An exposed strand edge next to a helix poses a mixed chemical problem. The strand offers backbone groups that need precisely aligned hydrogen-bond partners, while the surrounding surface mingles greasy side chains with charges of both signs. A binder has to cover the former without leaving the latter buried and unpaired.

That was the problem for a 70-residue minibinder directed at gluconokinase from the fungal order Hypocreales. All structures and outcomes here were computed by a structure prediction model, not measured, and real binding may differ.

Target sequence: MAASPTSTNGNTSSVNGENGRKSTDGQQSWILFISGPTGSGKSSIAEFLASNLKARFIEGDDLHPKTNIEKMHRGEALTDQDRQGWLEAINEQATAFNKDKEQSPNHHHLIITCSALKRAHRDVLRESCLKAGYSLVHFFFLDAPEAELKRRTEARKNHFAKANLVHSQFEALERPRIDEYDATIISVVPPLESVQNDTLNVALQLINRR

Starting binder: MTLVYNGEDLFAVLREARREGDPIVPVIIMFGGKPYFFDISREEYLEILEKYEPTEEDYRRILEELKRRQ

Folding the sequences together gives this model.
Amino acid sequence: MAASPTSTNGNTSSVNGENGRKSTDGQQSWILFISGPTGSGKSSIAEFLASNLKARFIEGDDLHPKTNIEKMHRGEALTDQDRQGWLEAINEQATAFNKDKEQSPNHHHLIITCSALKRAHRDVLRESCLKAGYSLVHFFFLDAPEAELKRRTEARKNHFAKANLVHSQFEALERPRIDEYDATIISVVPPLESVQNDTLNVALQLINRR
Amino acid sequence: MTLVYNGEDLFAVLREARREGDPIVPVIIMFGGKPYFFDISREEYLEILEKYEPTEEDYRRILEELKRRQ
Repeated sequence: MAASPTSTNGNTSSVNGENGRKSTDGQQSWILFISGPTGSGKSSIAEFLASNLKARFIEGDDLHPKTNIEKMHRGEALTDQDRQGWLEAINEQATAFNKDKEQSPNHHHLIITCSALKRAHRDVLRESCLKAGYSLVHFFFLDAPEAELKRRTEARKNHFAKANLVHSQFEALERPRIDEYDATIISVVPPLESVQNDTLNVALQLINRR
Repeated sequence: MTLVYNGEDLFAVLREARREGDPIVPVIIMFGGKPYFFDISREEYLEILEKYEPTEEDYRRILEELKRRQ
């Protein structure tokens, strides 16, 4: 005779839950490549963007095989074959990162430095990242005259005495054309702070476009 | 697409598009620290090259006209 109805304070969170899988629909991952020749400031731009956009930064040069690193230290230009393994390593990292976000949702976005001087390099990266499920894949291609980049790379004496490396990069350089809709050419002749801020503002617009 | 900062940059991009016969030119016009995105059709960029000069005043006028057409 003492059965009061137990009001379960059934604050069942109204998880109506089929739409609660935000990691698949509401949580989009993007990847930005910061590209361009040696001396263009790729790392500085990438670090600035990663900090301001709360994205993971990976230095693409860290993914070179040892043999490529040794060639670059000798001032020797890399061949297309040398670069194939490197681009594959970058693609594997980007794919692994995208899978890892499902286990660690705080790291949804990626910024990678990668010279990606030729259209074919950008095509390989672009295709793989789209297959990996990134909702935005974009290249910021940092651009400056060859002479300017030679001066920048020679800022430290003997490290930059390999002027033929800068020259060979410019021989390989294929700036994005208008049919590369996911690539933006950014001059790095202006002061670094200006380039950083302008690139960030462009990135924000790209990320927020719906 | 190409980021431009002034009339000289913009006109250089549009002149190259004319030489190449590009049907559309995606540009980002920087003004007042803000990026403005446009896909400028061949008809539009030929009009710009004919009617305007690469001055700072015309850069602003071109931006305003492109914004109005969006």

In the starting model, the binder's first strand paired with the target's strand at Ala183 and Ile185. Its second and third strands faced the target helix carrying Asp198, Val202 and Leu206, and a binder loop met the target's Arg177 and Ile178. Each trial made substitutions in the binder, always starting from the best design so far.

## Trial 1: Phe37Lys

Phe37, on the binder's third strand, rested against the target's Val202, Gln205 and Leu206. Replacing it with lysine brought a large predicted loss. The binder could no longer be placed reliably, probably because a flexible, charged side chain is a poor cover for this largely nonpolar patch.

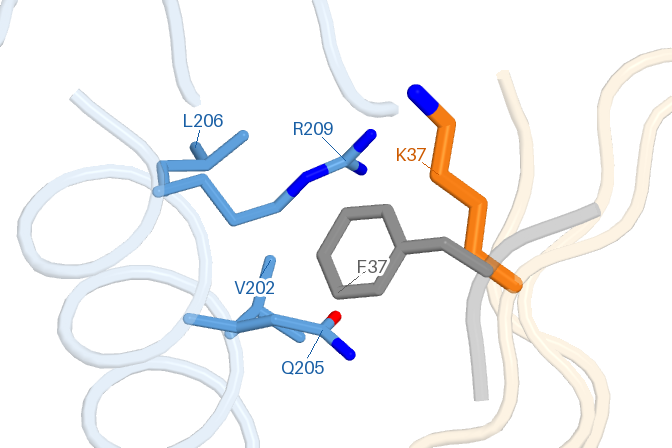
Phe37Lys beside target Val202, Gln205 and Leu206, with the old side chain in gray, the new one in orange and target residues in blue. Throughout, dashed lines are the polar contacts of just the one model drawn; a bond that most other predictions lack is treated as absent in the text.

## Trial 2: Val25Ala and Glu44Arg

Neither Val25, on the binder's second strand, nor Glu44, on its second helix, touched the target consistently. With alanine and arginine in their places, the design came out far ahead in the prediction, and both were kept. The new residues made no steady contact either, so the interface does not explain the gain. An effect on the binder's own fold is possible.

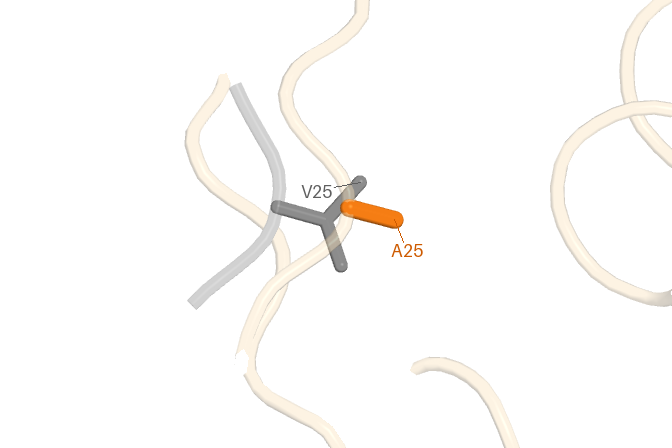
Val25Ala, with no target residue near enough to draw.

## Trial 3: Glu20Lys and Ile24Val

Glu20, on the binder's first helix, grazed target Arg177, while Ile24, on its second strand, brushed target Ile178. Changing them to lysine and valine made the modelled interaction much weaker. No dependable bound arrangement emerged. Such light contacts hardly account for this, and neither substitution can be singled out.

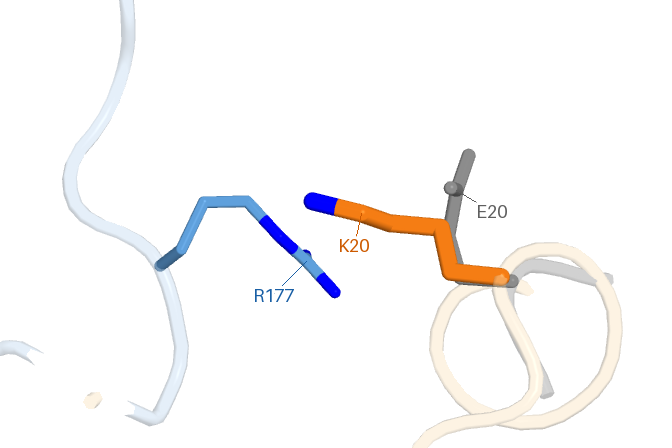
Glu20Lys near target Arg177, with the variant overlaid on the earlier pose.

## Trial 4: Leu3Trp and Lys34Ser

Binder Leu3 paired its backbone with target Ile185 and leaned on Ile186, whereas Lys34, on the binder's third strand, had no steady partner. The variant with tryptophan and serine underperformed badly in silico, and its position became uncertain. The bulky indole may have crowded the paired strands, although serine could also have contributed.

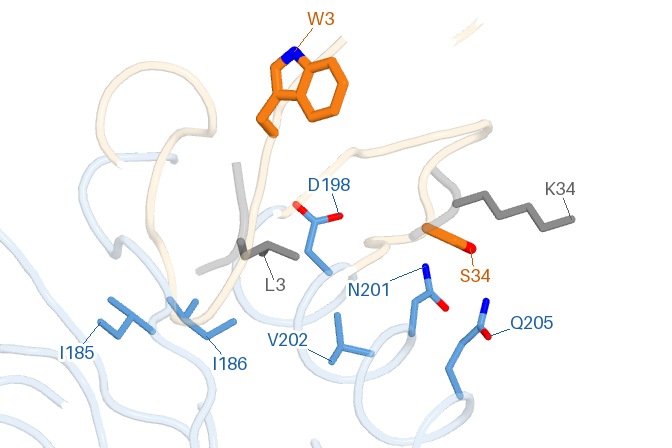
Leu3Trp and Lys34Ser overlaid on the earlier pose, with target residues including Ile185, Ile186 and Asp198.

## Trial 5: Ile40Leu

Ile40 sat on the binder's third strand without lasting target contact. Leucine there was predicted to be harmless, but offered no advantage and was not kept. It also stayed clear of the target, consistent with a mild swap outside the interface.

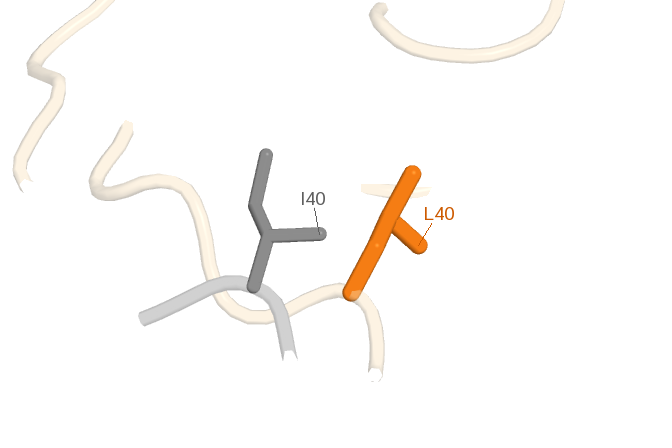
Ile40Leu, with the old binder overlaid on the new pose and no target residue within drawing range.

## Trial 6: Ile28Tyr and Lys34Ser

Tyrosine replaced Ile28, which reached from the binder's second strand to target Val202, and serine again replaced the unengaged Lys34. The result was a large predicted loss, with no trustworthy placement of the binder. Tyrosine may be too large for this spot. However, Lys34Ser was also present in trial 4 and could have contributed to both results.

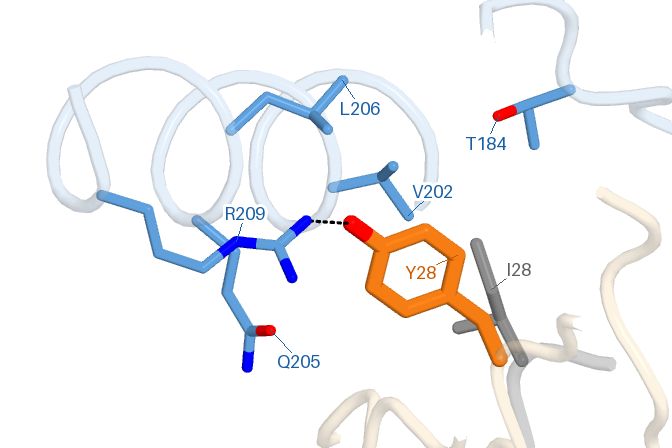
Ile28Tyr among target residues including Thr184, Val202 and Leu206.

## Trial 7: Pro23Leu and Pro26Phe

Binder Pro23, in a loop, and Pro26, on the second strand, both lay against target Ile178. Exchanging them for leucine and phenylalanine left the design far behind in the prediction. The model settled on no convincing complex. Proline is compact and restrains the backbone, so added bulk or flexibility at either position might have spoiled the fit.

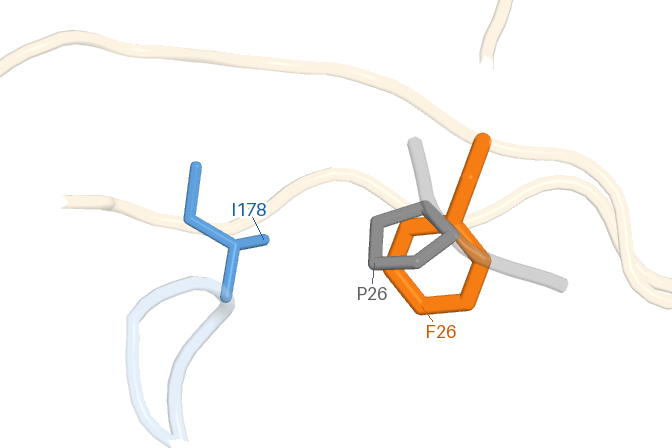
Pro26Phe next to target Ile178, superimposed on the earlier pose.

## Trial 8: Pro35Tyr

Pro35, on the binder's third strand, touched Asn201, Val202 and Gln205 of the target helix. With tyrosine there, the modelled interaction got much stronger, and the substitution was carried forward.

Tyr35 lay across target Asp198, Asn201 and Val202 and hydrogen-bonded to Asp198. Binder Leu3 also gained contact with that aspartate, while binder Met30 lost it, and the backbone of binder Gly33 gave up its hydrogen bond to target Asn201. The trade probably paid because tyrosine can cover the helix with its ring while extending a hydroxyl to the carboxylate.

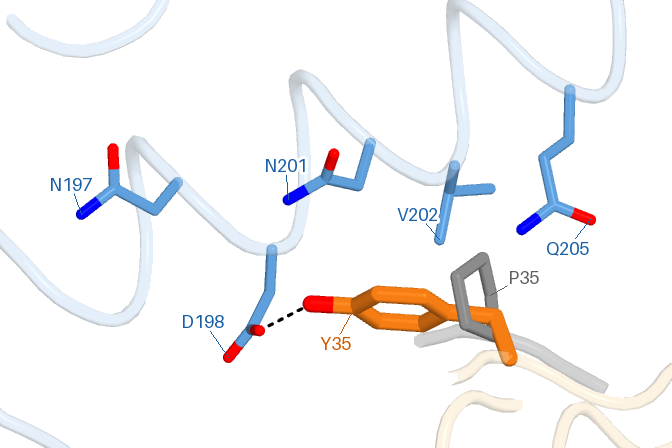
Pro35Tyr against target residues including Asp198, Asn201 and Val202.

## Trial 9: Met1Trp and Ile28Gln

Binder Met1 made backbone hydrogen bonds with target Ala183 and Ile185 and touched Thr184, while binder Ile28 met target Val202. Tryptophan and glutamine at these positions were together predicted to be very harmful, leaving the binding mode unresolved. Bulk at the strand pairing, a polar amide against valine, or both could be responsible.

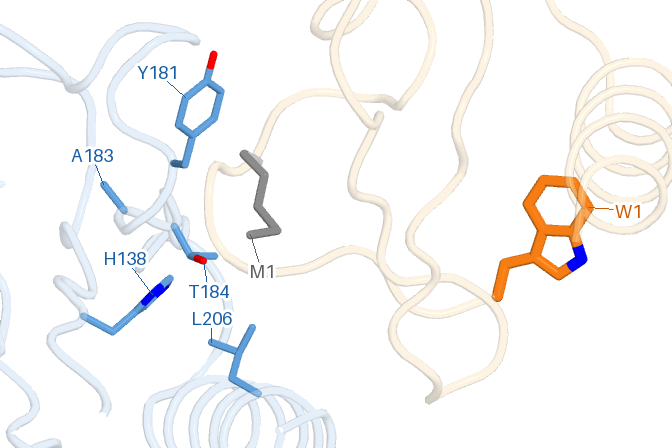
Met1Trp overlaid on the earlier pose, near target His138, Tyr181, Ala183 and Thr184.

## Trial 10: Tyr35Leu and Phe37Thr

Binder Tyr35 bonded to target Asp198 and covered Asn201 and Val202, with binder Phe37 farther along on target Gln205 and Leu206. Substituting leucine and threonine sharply weakened the modelled interaction, and no reliable complex remained. Removing both rings and the tyrosine hydroxyl presumably left too little to hold the helix, though the two effects cannot be separated.

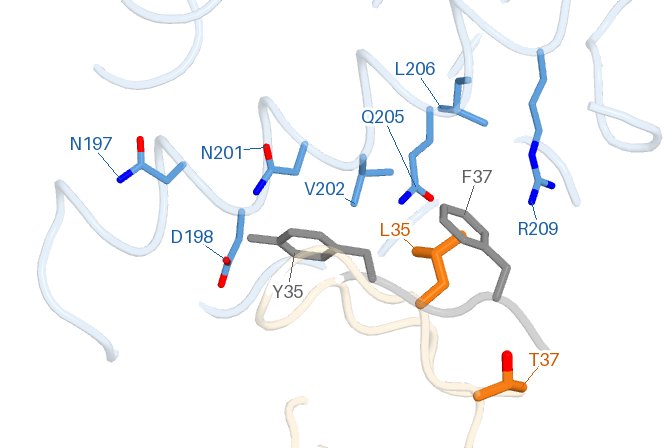
Tyr35Leu and Phe37Thr opposite target residues including Asp198, Val202, Gln205 and Leu206.

## Trial 11: Tyr35Asn

Here the only change was asparagine for binder Tyr35, the partner of target Asp198, Asn201 and Val202. The variant fell far behind in the prediction and had no well-defined placement. Asparagine can form hydrogen bonds but is short, which suggests that tyrosine's reach and broad ring mattered beyond polarity alone.

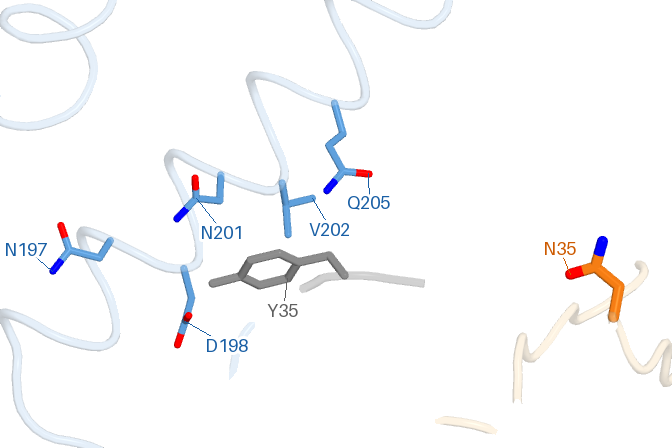
Tyr35Asn superimposed on the earlier pose, beside target Asp198, Asn201 and Val202.

## Trial 12: Asp22Arg

Asp22, in a binder loop, formed a salt bridge with target Arg177 and touched Ile178. Reversing its charge with arginine produced a large predicted loss. Arg22 found a contact and salt bridge with target Asp179, but sat close to the positive Arg177. The binder shifted, and its Glu20 lost contact with Arg177. Apparently the new ion pair could not make up for the original one and the position it supported.

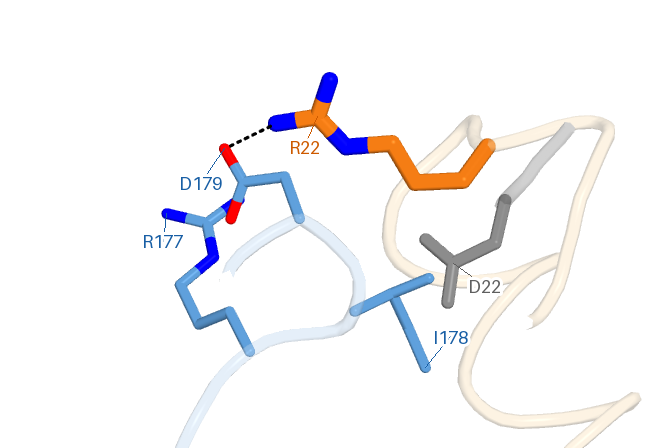
Asp22Arg with target Arg177, Ile178 and Asp179.

## Trial 13: Tyr5Arg

Tyr5, in the loop after the binder's first strand, touched target Asp198 and hydrogen-bonded to it. The arginine variant outperformed the best design so far in silico and took its place. Arg5 made a salt bridge with Asp198, hydrogen-bonded to the backbone of target Ser187 and rested on Pro190. Its long, positively charged side chain likely helped by complementing the acid while also reaching the neighboring strand.

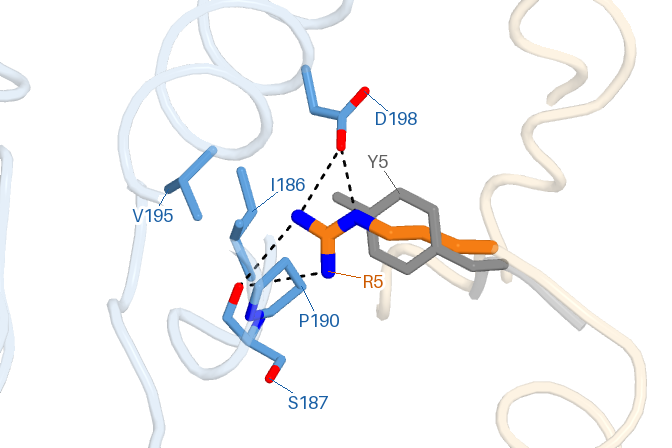
Tyr5Arg among target residues including Ser187, Pro190 and Asp198.

## Trial 14: Pro23Ala

Pro23, in a binder loop, sat against target Ile178. Alanine left the prediction essentially unchanged and was not adopted. It only skimmed Ile178, so neither that contact nor the proline ring seems essential. The loss in trial 7 therefore more plausibly arose from leucine's bulk or from Pro26Phe.

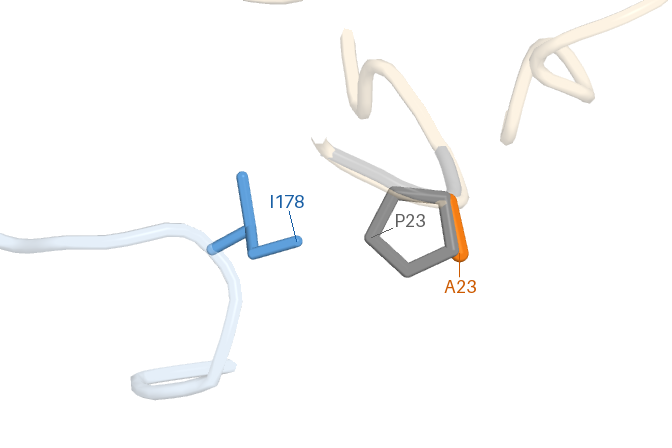
Pro23Ala beside target Ile178.

## Trial 15: Glu20Arg

Glu20, on the binder's first helix, by now rested against target Arg177. With arginine there, the design came out about level in the prediction, so glutamate stayed. Arg20 kept the contact despite the like charges, perhaps because their tips could remain in water. Simple repulsion thus looks like a poor explanation for trial 3.

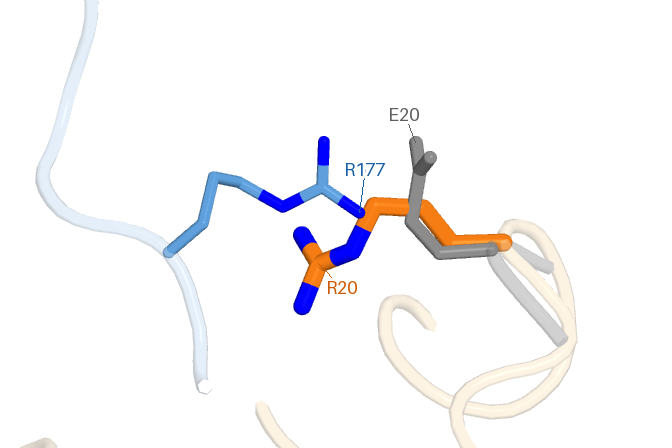
Glu20Arg alongside target Arg177.

## Trial 16: Tyr35His and Phe37Gln

Binder Tyr35 held its contacts with target Asp198, Asn201 and Val202, and now also made a backbone hydrogen bond to Gln205. Binder Phe37 covered target Gln205 and Leu206. Histidine and glutamine in their places underperformed by a wide margin in silico, with no credible bound position. These smaller, more polar residues probably covered the helix poorly, in line with trials 1 and 11.

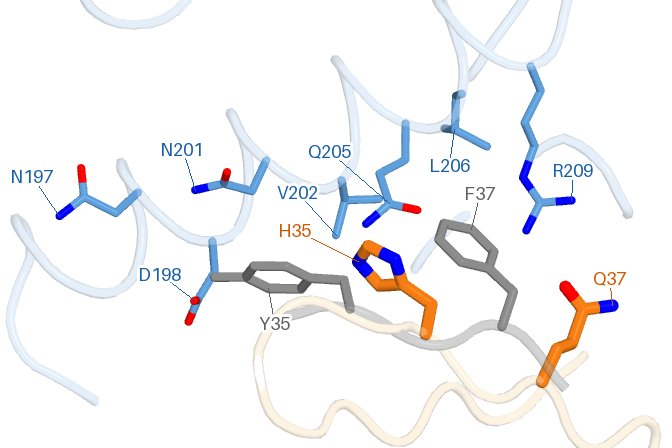
Tyr35His and Phe37Gln overlaid on the earlier pose, facing target residues including Asp198, Val202 and Leu206.

## Trial 17: Leu3Phe

Leu3, on the binder's first strand, paired with the backbone of target Ile185 and fitted against Ile186 and Asp198. Phenylalanine was predicted to be strongly harmful, and the binder's location became unclear. Both residues are hydrophobic, so size or shape is the likely cause: a rigid ring may disturb the strand pairing, as suspected for tryptophan.

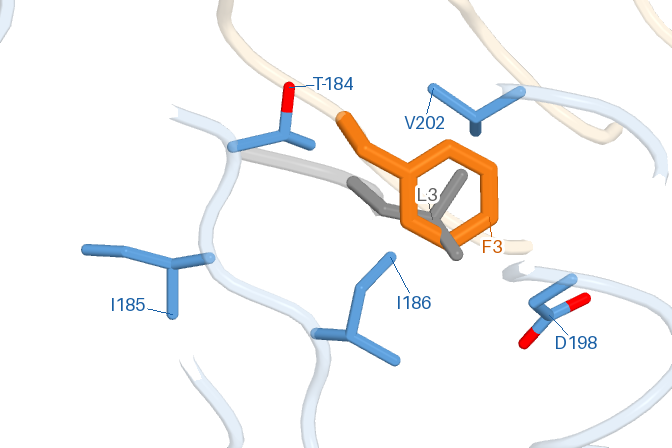
Leu3Phe near target Ile185, Ile186 and Asp198.

## The resulting design

The best design overall came from trial 13 and carried Tyr5Arg, Val25Ala, Pro35Tyr and Glu44Arg. It finished far ahead of the start in the prediction, with a confidently modelled interface.

Final binder: MTLVRNGEDLFAVLREARREGDPIAPVIIMFGGKYYFFDISRERYLEILEKYEPTEEDYRRILEELKRRQ

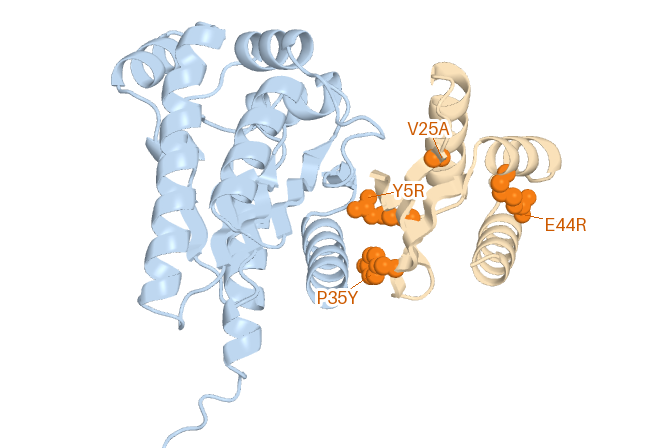
The whole final complex, with the target in pale blue, the binder in pale orange and the substituted side chains as orange spheres.

## What this target wants

At the target's strand, the predictions favor backbone pairing through binder positions 1 and 3, with leucine rather than an aromatic ring at 3. Over the target's helix they favor rings: tyrosine at 35 to cover Val202 and reach Asp198, and phenylalanine at 37 against Gln205 and Leu206. Asparagine at 35 and lysine at 37 are best avoided, as is shrinking both side chains together.

The favored charges are arginine at binder position 5, facing target Asp198, and aspartate at 22, facing target Arg177. Charge reversal was costly in the model at 22, whereas position 20 tolerated arginine and position 23 accepted alanine.

Binder Met1, Pro26 and Ile28 supply nonpolar contacts that seem prudent to retain, although each was changed only alongside another residue. Finally, the predictions favor binder Ala25 and Arg44 as a pair, for reasons that target contacts do not reveal.